How do you grip a surface made largely of loops and studded with aspartates? On this bacterial dienelactone hydrolase domain-containing protein, a nanobody faces negative charges, exposed backbone groups and small nonpolar patches, all close together.

Target sequence: MAAIGFCFGGLCALDLARMGADIKGVVSFHGLLNAPEKNSTKPVLAKVLALHGSDDPMASDKQLKDFCQEMTDLQVDWQLHSYGNTVHAFTNPVANNPDFGTVYNAVADKRSWQSMKAFLEEIFT

Starting nanobody: QVQLQESGGGLVQPGGSLRLSCAASGSIFSDSKMGWYRQPPGKQREWVATIYKRGLPYYADSVKGRFAISRDNAKNTVYLQMNDLKPEDTAVYYCNARHFYESSWGQGTQVTVSS

In silico complex, binder last:
């Protein structure tokens, strides 16, 4: 079993992993990265794939660095893929609000989908 | 908080160019989404251009190909290069910094395009 989420759903998928859910992996598309104030004491069992827009204004550089450090400290098998020239909601074809920070990016959408497929193939083998 | 000061406005003939500057002070400039907005006479403020923290720019359709937004994080400054200016570009131009839900605005600089 794996969990996949987009935007806020991406944060929910990451939090499932943080809670020690007995699943093979989680995939977060342009999700928030911040950890809950108090983490679970259970080990993280799931493998983690985060698919992130390099210019996403919903995730600060500090939050990004803190996420990578958290995953490492918890000894999680984790990956972060950062797509250049890409902001929030890059998988949503109707996102077209550059003033707000939600813009579709067809190349990043395709590349992130390919990364998710490869990840799912790996964790279910 | 970010404090913003625009400069570089003035009177210019149609077809001319101006470069606006926006100097920022405060701790979060390099992580902020920066933007230019304008308020034409008797109209509401409208979005002109945005530049994200790593330099990815976006433009309103009305200015694409004529305006260029850029940023210099070492100088905490955002620029708007305005080329091929038209009378319709006459407005007060405002710099904006947005970090999450917090938004800061400058005082504005007048651009007048007239024969």
């Amino acid at each position: 079993m794996a969990a996949i989420g987009f935007c806020f759903g991406g944060l929910c998928a990451l939090d499932l992993a943080r809670m020690g859910a007995d699943i093979k992996g989680v995939v977060s598309f342009h999700g928030l990265l911040n950890a809950p104030e108090k983490n679970s004491t259970k080990p993280v069992l799931a493998k983690v794939l985060a698919l992130h827009g390099s210019d996403d204004p919903m995730a600060s550089d500090k939050q990004l660095k803190d996420f990578c450090q958290e995953m490492t400290d918890l000894q999680v098998d984790w990956q972060l893929h950062s797509y250049g020239n890409t902001v929030h909601a890059f998988t949503n074809p109707v996102a077209n609000n550059p003033d707000f920070g939600t813009v579709y990016n067809a190349v990043a959408d395709k590349r992130s989908w390919q990364s998710m497929k490869a990840f799912l193939e790996e964790i279910f083998t | 908080q970010v404090q913003l000061q625009e400069s570089g406005g003035g009177l210019v003939q149609p077809g001319g160019s101006l470069r606006l500057s926006c100097a920022a002070s405060g701790s979060i400039f390099s992580d902020s989404k920066m933007g230019w907005y304008r308020q034409p006479p008797g109209k509401q403020r409208e979005w002109v251009a945005t530049i994200y923290k790593r330099g990815l720019p976006y433009y309103a359709d009305s200015v694409k190909g004529r305006f260029a937004i850029s940023r210099d994080n070492a100088k905490n400054t955002v620029y708007l290069q305005m080329n091929d200016l038209k009378p319709e570009d006459t407005a007060v131009y405002y710099c904006n910094a947005r970090h999450f839900y917090e938004s800061s605005w400058g005082q504005g600089t007048q651009v007048t395009v007239s024969s």

Every structure here, and the direction of every shift in binding, is a computational prediction that no measurement has confirmed. Residues are numbered sequentially along each chain, not by an antibody scheme. Each step changes the current lead, which at first is the starting nanobody.

## Step 1: A ring in CDR3

What does p.Phe100Gly do?

Prediction: The variant is superior by the score and becomes the current lead. Binder Phe100 lies against target Gln63, whereas glycine only grazes target Pro57. Binder Lys33 gains packing against that proline but loses its salt bridge to target Asp99. Less bulk may let the loop settle, though the contacts offer no clear explanation.

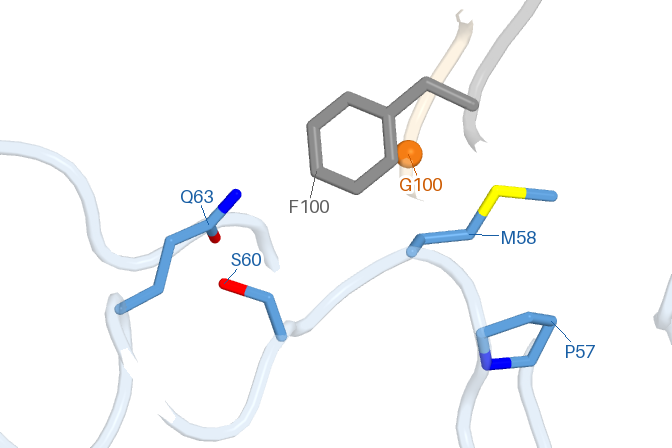
The p.Phe100Gly change near target Pro57, Ser60 and Gln63, with the old side chain gray, the new residue orange and the target's residues blue. Each close-up shows one of several predicted models, with close polar atoms joined by dashes; the text counts only contacts that most of the models share.

## Step 2: Across two loops

How does p.Asp31Asn + p.Lys53Gly + p.Leu56Met fare?

Prediction: It is far inferior by the score. In the current lead, binder Asp31 hydrogen-bonds to the backbone of target Asp61, binder Lys53 pairs with that aspartate's charge, and binder Leu56 meets target Asn85. The variant cannot be placed reliably, so losing the lysine is only one suspect.

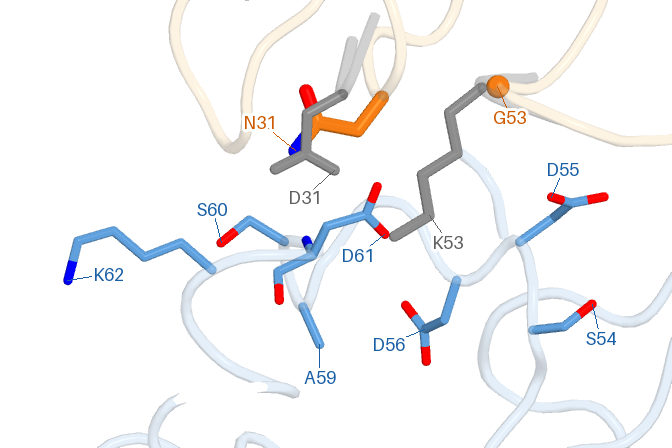
The p.Asp31Asn + p.Lys53Gly changes near target Asp55, Ala59 and Asp61.

## Step 3: Nonpolar groups in CDR2

What about p.Arg54Leu + p.Gly55Val + p.Tyr58Trp?

Prediction: By the score, this is greatly inferior. Binder Arg54 hydrogen-bonds to target Ser54 and forms a salt bridge with target Asp61, neither of which a leucine side chain can do. Added bulk at binder positions 55 and 58 could also interfere, but there is no trustworthy pose to check.

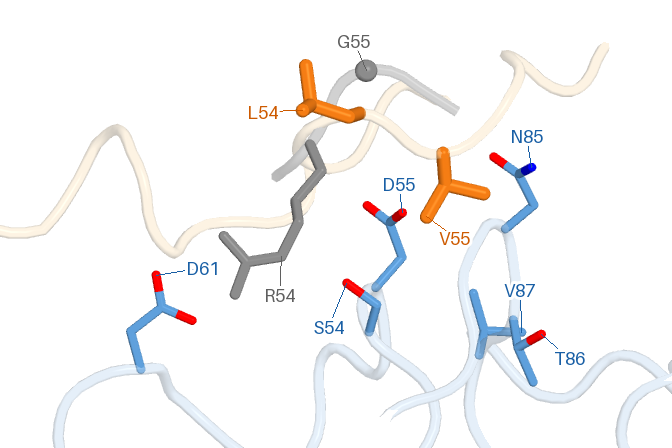
The p.Arg54Leu + p.Gly55Val changes, overlaid on the earlier pose, near target Ser54, Asp55 and Asp61.

## Step 4: Position 101

Does p.Tyr101Leu matter?

Prediction: The two designs are about level, and the current lead stays. Binder Tyr101 only brushes target Leu32, and leucine finds no lasting contact, so little seems to be at stake.

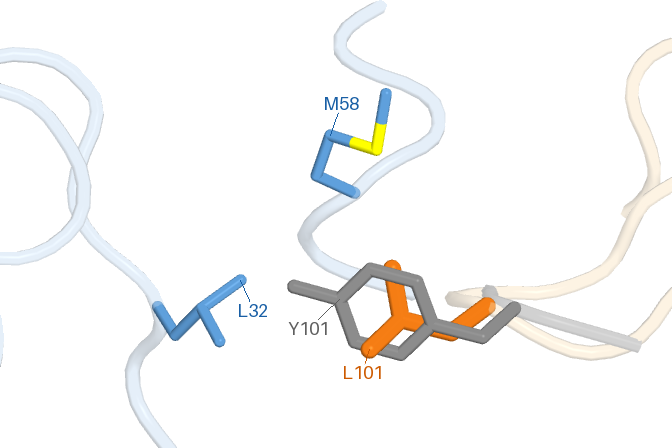
The p.Tyr101Leu change near target Leu32 and Met58.

## Step 5: CDR1 with CDR3

Where does p.Asp31Glu + p.Lys33Thr + p.Arg98Lys land?

Prediction: It roughly ties and is not kept. Binder Glu31 adds a hydrogen bond to the backbone of target Lys62. Binder positions 33 and 37 lose their bonds to target Asp99, while the new Lys98 bonds to that residue's backbone. Gains and losses may cancel.

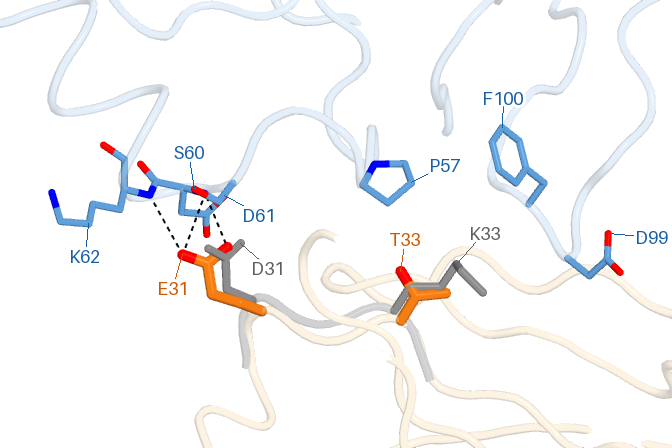
The p.Asp31Glu + p.Lys33Thr changes near target Pro57, Lys62 and Asp99.

## Step 6: Acidic side chains

What follows from p.Ile28Asp + p.Asp31Glu + p.His99Glu?

Prediction: The score hardly moves, and the current lead stands. Binder Glu31 again reaches the backbone of target Lys62 but remains near the like charge of target Asp61. Binder Asp28 and Glu99 make no stable contact, which may be why their charge is tolerated.

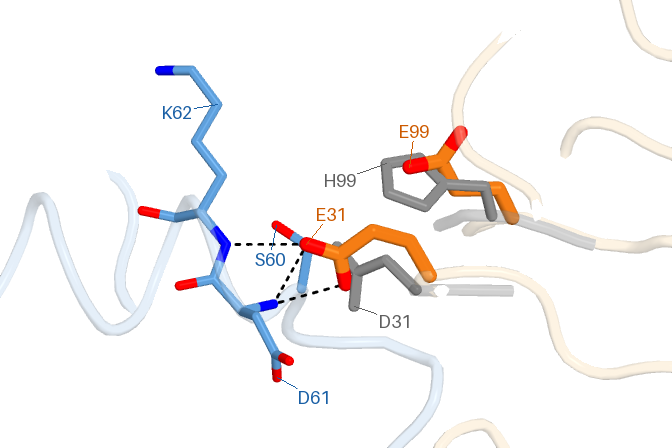
The p.Asp31Glu + p.His99Glu changes near target Ser60, Asp61 and Lys62.

## Step 7: Reversing a charge

How is p.Lys53Asp received?

Prediction: Aspartate is inferior by the score. Binder Lys53 forms a salt bridge with target Asp61 and bonds to the backbone of target Ala59. Its replacement loses both and puts a negative charge beside target Asp55, so repulsion probably contributes. Binder Asp31 also loses its hold on target Ser60 and Asp61, and new salt bridges elsewhere apparently do not compensate.

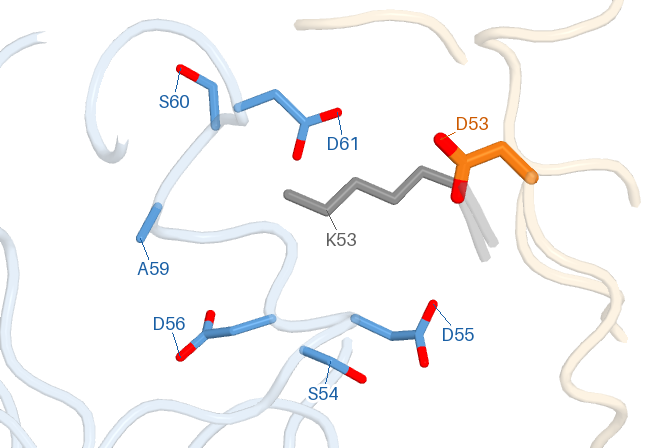
The p.Lys53Asp change near target Asp55, Ala59 and Asp61.

## Step 8: CDR2 with CDR3

What happens with p.Lys53Ala + p.Leu56Ile + p.Arg98Thr?

Prediction: The result is far inferior by the score. Alanine cannot reproduce the salt bridge of binder Lys53, and threonine may be too short to reach the backbone of target Phe100 as binder Arg98 does. With no dependable model of the complex, the blame cannot be divided.

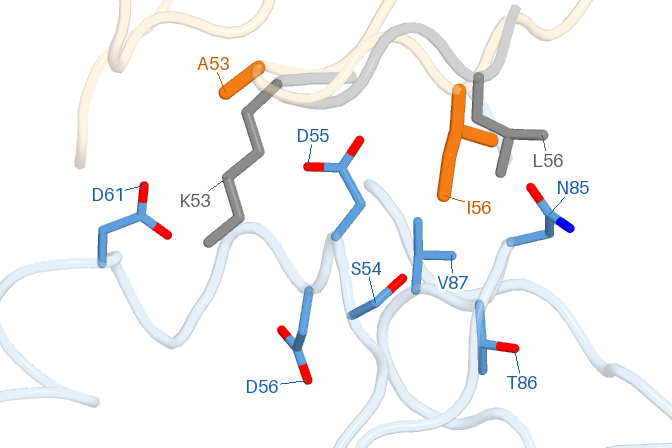
The p.Lys53Ala + p.Leu56Ile changes near target Asp55, Asp61 and Asn85.

## Step 9: Back to position 100

How does p.Gly100Asp compare?

Prediction: It is essentially equivalent, so glycine stays. Where glycine skims target Pro57, aspartate hydrogen-bonds to target Ser60 and Gln63. Those bonds may only repay the cost of stripping water from a charged group.

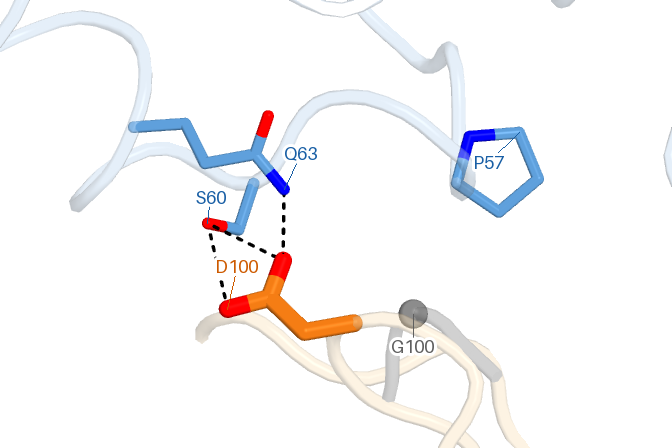
The p.Gly100Asp change near target Pro57, Ser60 and Gln63.

## Step 10: An added methyl

Does p.Ser30Thr shift anything?

Prediction: No appreciable difference emerges, and serine stays. Neither side chain is in sustained contact with the target.

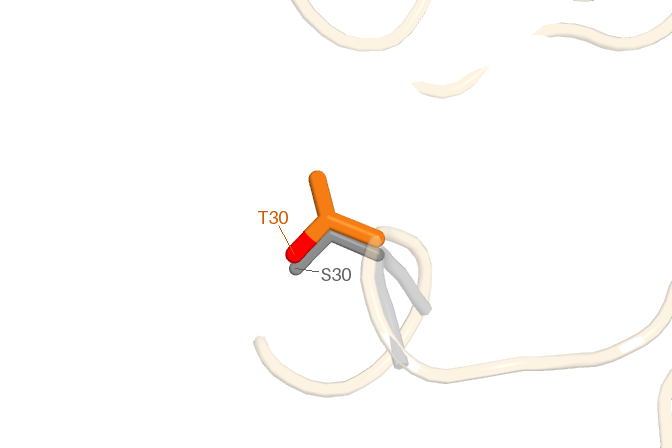
The p.Ser30Thr change, with no target residue close enough to draw.

## Step 11: Ring to amide

What is the effect of p.Tyr52Asn?

Prediction: Asparagine is inferior by the score, and by a wide margin. Binder Tyr52 rests against target Asp55, Pro57, Val87 and Gly101 and bonds to the backbone of target Pro98. The variant's placement is uncertain, but a small amide probably cannot fill this space.

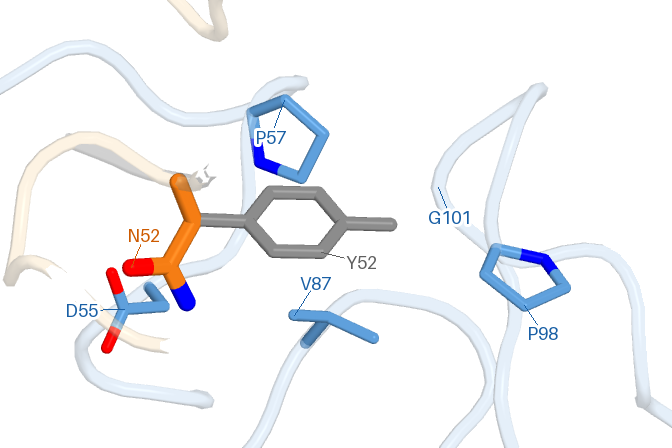
The p.Tyr52Asn change, overlaid on the earlier pose, near target Pro57, Val87 and Pro98.

## Step 12: Rearranging aromatics

And p.Tyr52Phe + p.Leu56Phe + p.Tyr58Asn?

Prediction: This combination is inferior by the score. Binder Phe52 retains the ring's packing but has no hydroxyl to bond to target Pro98. Binder Phe56 adds contact with target Asp55, while binder Asn58 loses target Val103. No single change can be held responsible.

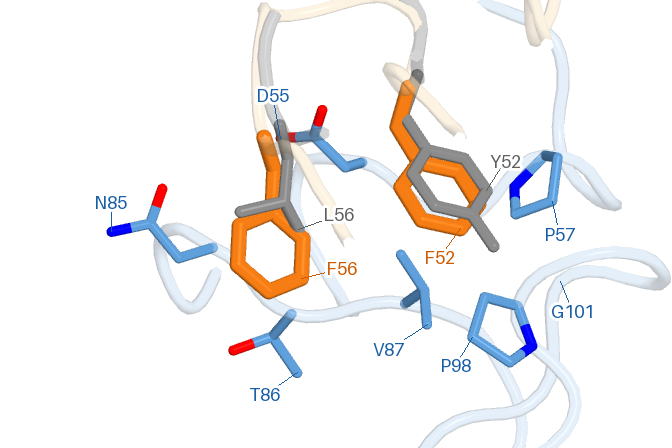
The p.Tyr52Phe + p.Leu56Phe changes near target Asp55, Asn85 and Pro98.

## Step 13: Position 50

What does p.Thr50Ile bring?

Prediction: It comes out about even and is set aside. Isoleucine turns a glancing contact with target Pro98 into packing, and binder Lys33 regains its salt bridge to target Asp99. The contacts do not explain why this yields no advantage.

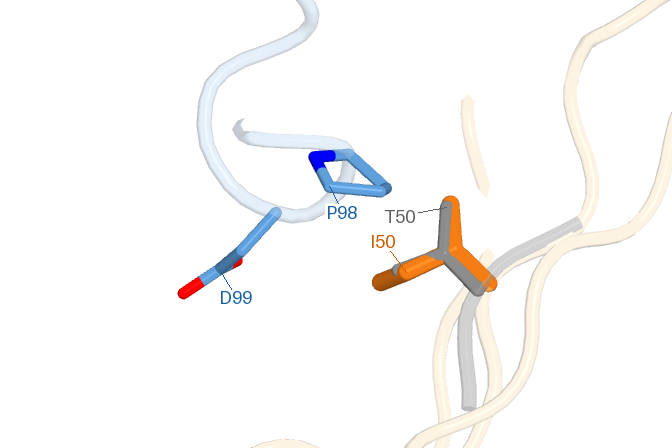
The p.Thr50Ile change near target Pro98 and Asp99.

## Step 14: CDR1 with CDR2

How does p.Ile28Asp + p.Lys33Thr + p.Pro57Ala perform?

Prediction: By the score it is superior, and all three changes enter the current lead. Binder positions 28 and 57 make no lasting contact before or after, and binder positions 33 and 37 give up their bonds to target Asp99. However, binder Tyr52 gains a bond to the backbone of target Gly101, the backbone of binder Gly55 bonds to target Asp55, and binder Leu56 reaches target Thr86. CDR2 may be seating more closely, though which change allows this is unresolved.

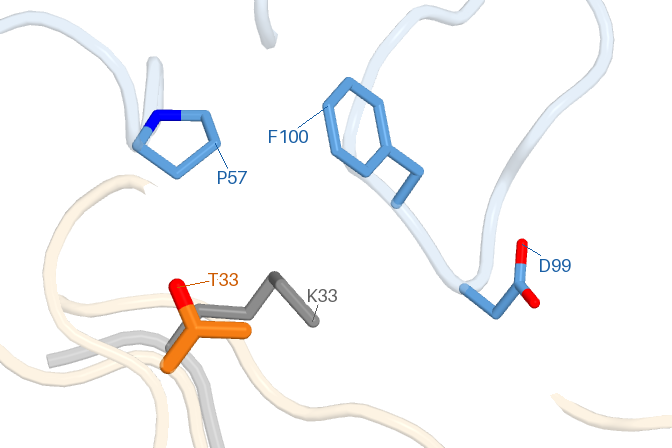
The p.Lys33Thr change near target Pro57, Asp99 and Phe100.

## Step 15: Position 56

What comes of p.Leu56Tyr?

Prediction: Tyrosine is inferior to leucine by the score. It stays against target Asp55 and Asn85 and adds a backbone bond to the former, but loses target Thr86. The bonds just gained by binder Tyr52 and Gly55 disappear, suggesting that the ring displaces the loop.

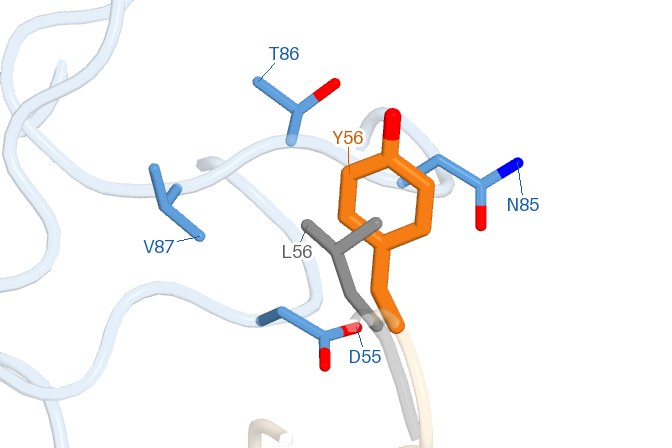
The p.Leu56Tyr change near target Asp55, Asn85 and Thr86.

## Step 16: Glutamates and proline

Does p.Asp31Glu + p.Ala57Pro + p.His99Glu alter the picture?

Prediction: It is on a par with the current lead, which stays. Binder Glu31 once more adds a bond to target Lys62 without evident benefit. Binder positions 57 and 99 remain unengaged, so alanine at 57 appears dispensable in this combination.

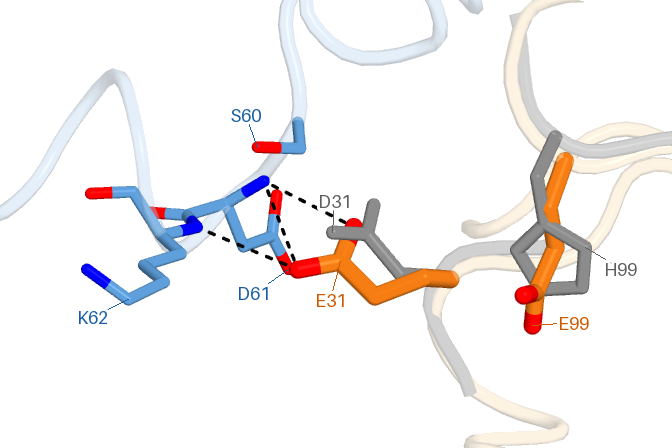
The p.Asp31Glu + p.His99Glu changes beside target Ser60, Asp61 and Lys62.

## Step 17: Ring to methyl

How does the design respond to p.Tyr58Ala?

Prediction: The score is much the same, and tyrosine is retained. Binder Tyr58 covers target Pro98 and Val103, while alanine scarcely reaches the proline. Binder Tyr52 and Gly55 lose the same bonds as in step 15, so those bonds alone cannot explain that earlier decline.

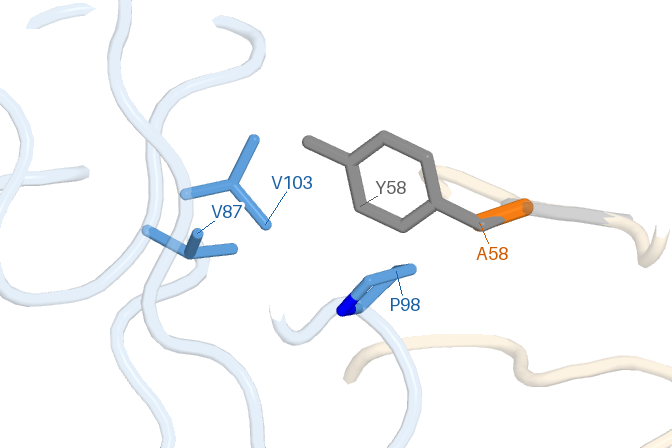
The p.Tyr58Ala change near target Val87, Pro98 and Val103.

## Step 18: Polar groups in CDR2

Where does p.Thr50Asn + p.Tyr52Arg + p.Tyr58Asn stand?

Prediction: It is markedly inferior by the score, far behind the current lead. Binder Asn50 and Arg52 both bond to the backbone of target Pro98 and Asp99, but arginine gives up the ring's packing against target Pro57, Val87 and Gly101. Binder Asn58 also loses target Val103. New polar contacts seem a poor substitute for that fit.

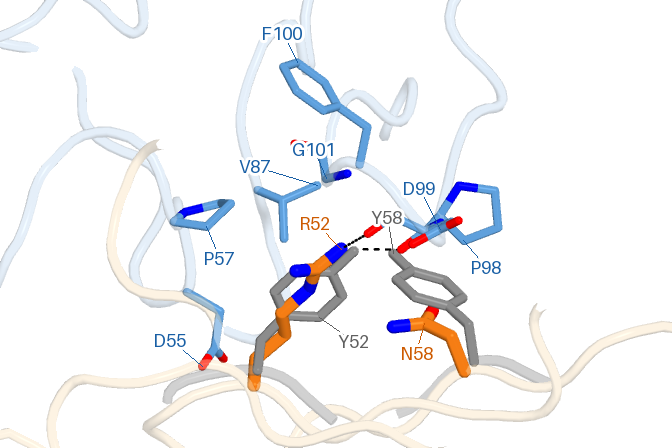
The p.Tyr52Arg + p.Tyr58Asn changes near target Pro57, Val87, Pro98 and Asp99.

## Step 19: Basic side chains

What about p.Lys53Leu + p.Arg54His + p.Arg98His?

Prediction: By the score, the variant is far inferior. Binder positions 53 and 54 both lose their salt bridges to target Asp61, although histidine still hydrogen-bonds to it. Binder position 98 lets go of target Asp99 and Phe100. Lost positive charge is a plausible shared cause.

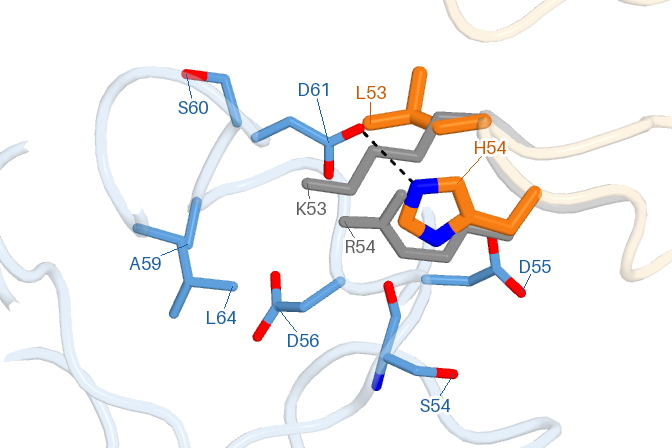
The p.Lys53Leu + p.Arg54His changes near target Ser54, Asp55 and Asp61.

## What the target wants

The best design is that of step 14, carrying p.Ile28Asp + p.Lys33Thr + p.Pro57Ala + p.Phe100Gly. It is far superior to the start by the score, and its interface is predicted with moderate confidence.

Final nanobody: QVQLQESGGGLVQPGGSLRLSCAASGSDFSDSTMGWYRQPPGKQREWVATIYKRGLAYYADSVKGRFAISRDNAKNTVYLQMNDLKPEDTAVYYCNARHGYESSWGQGTQVTVSS

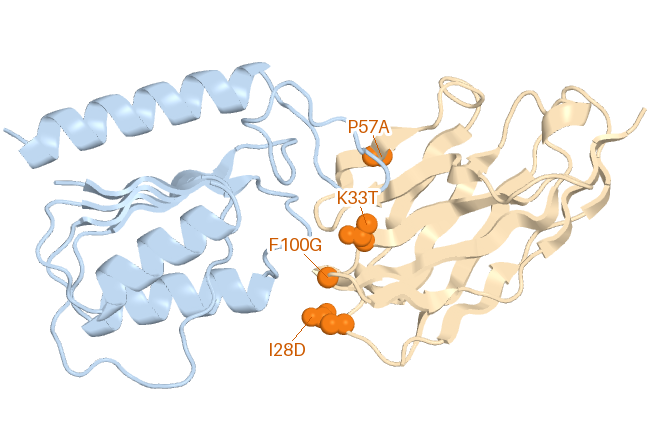
The final complex, with the target pale blue, the binder pale orange and side chains that differ from the start as orange spheres.

The predictions favor an interface centered on CDR2. Binder position 52 suits tyrosine, whose ring packs against target Pro57 and Val87 while its hydroxyl can reach the backbone. Binder positions 53 and 54 suit long, positive side chains facing target Asp55 and Asp61, though only Lys53 is tested alone. Leucine is preferred to tyrosine at binder position 56. Around this core, binder Asp31, Trp47 and Arg98 supply further contacts, and binder position 100 does better with glycine or aspartate than with phenylalanine.

The predictions argue against putting an acid at binder position 53, stripping the loop's positive charge, or trading the ring at 52 for a nonaromatic polar group. Binder positions 30, 50, 58 and 101 each tolerate the single change tried, and an extra hydrogen bond or salt bridge does not by itself promise stronger predicted binding.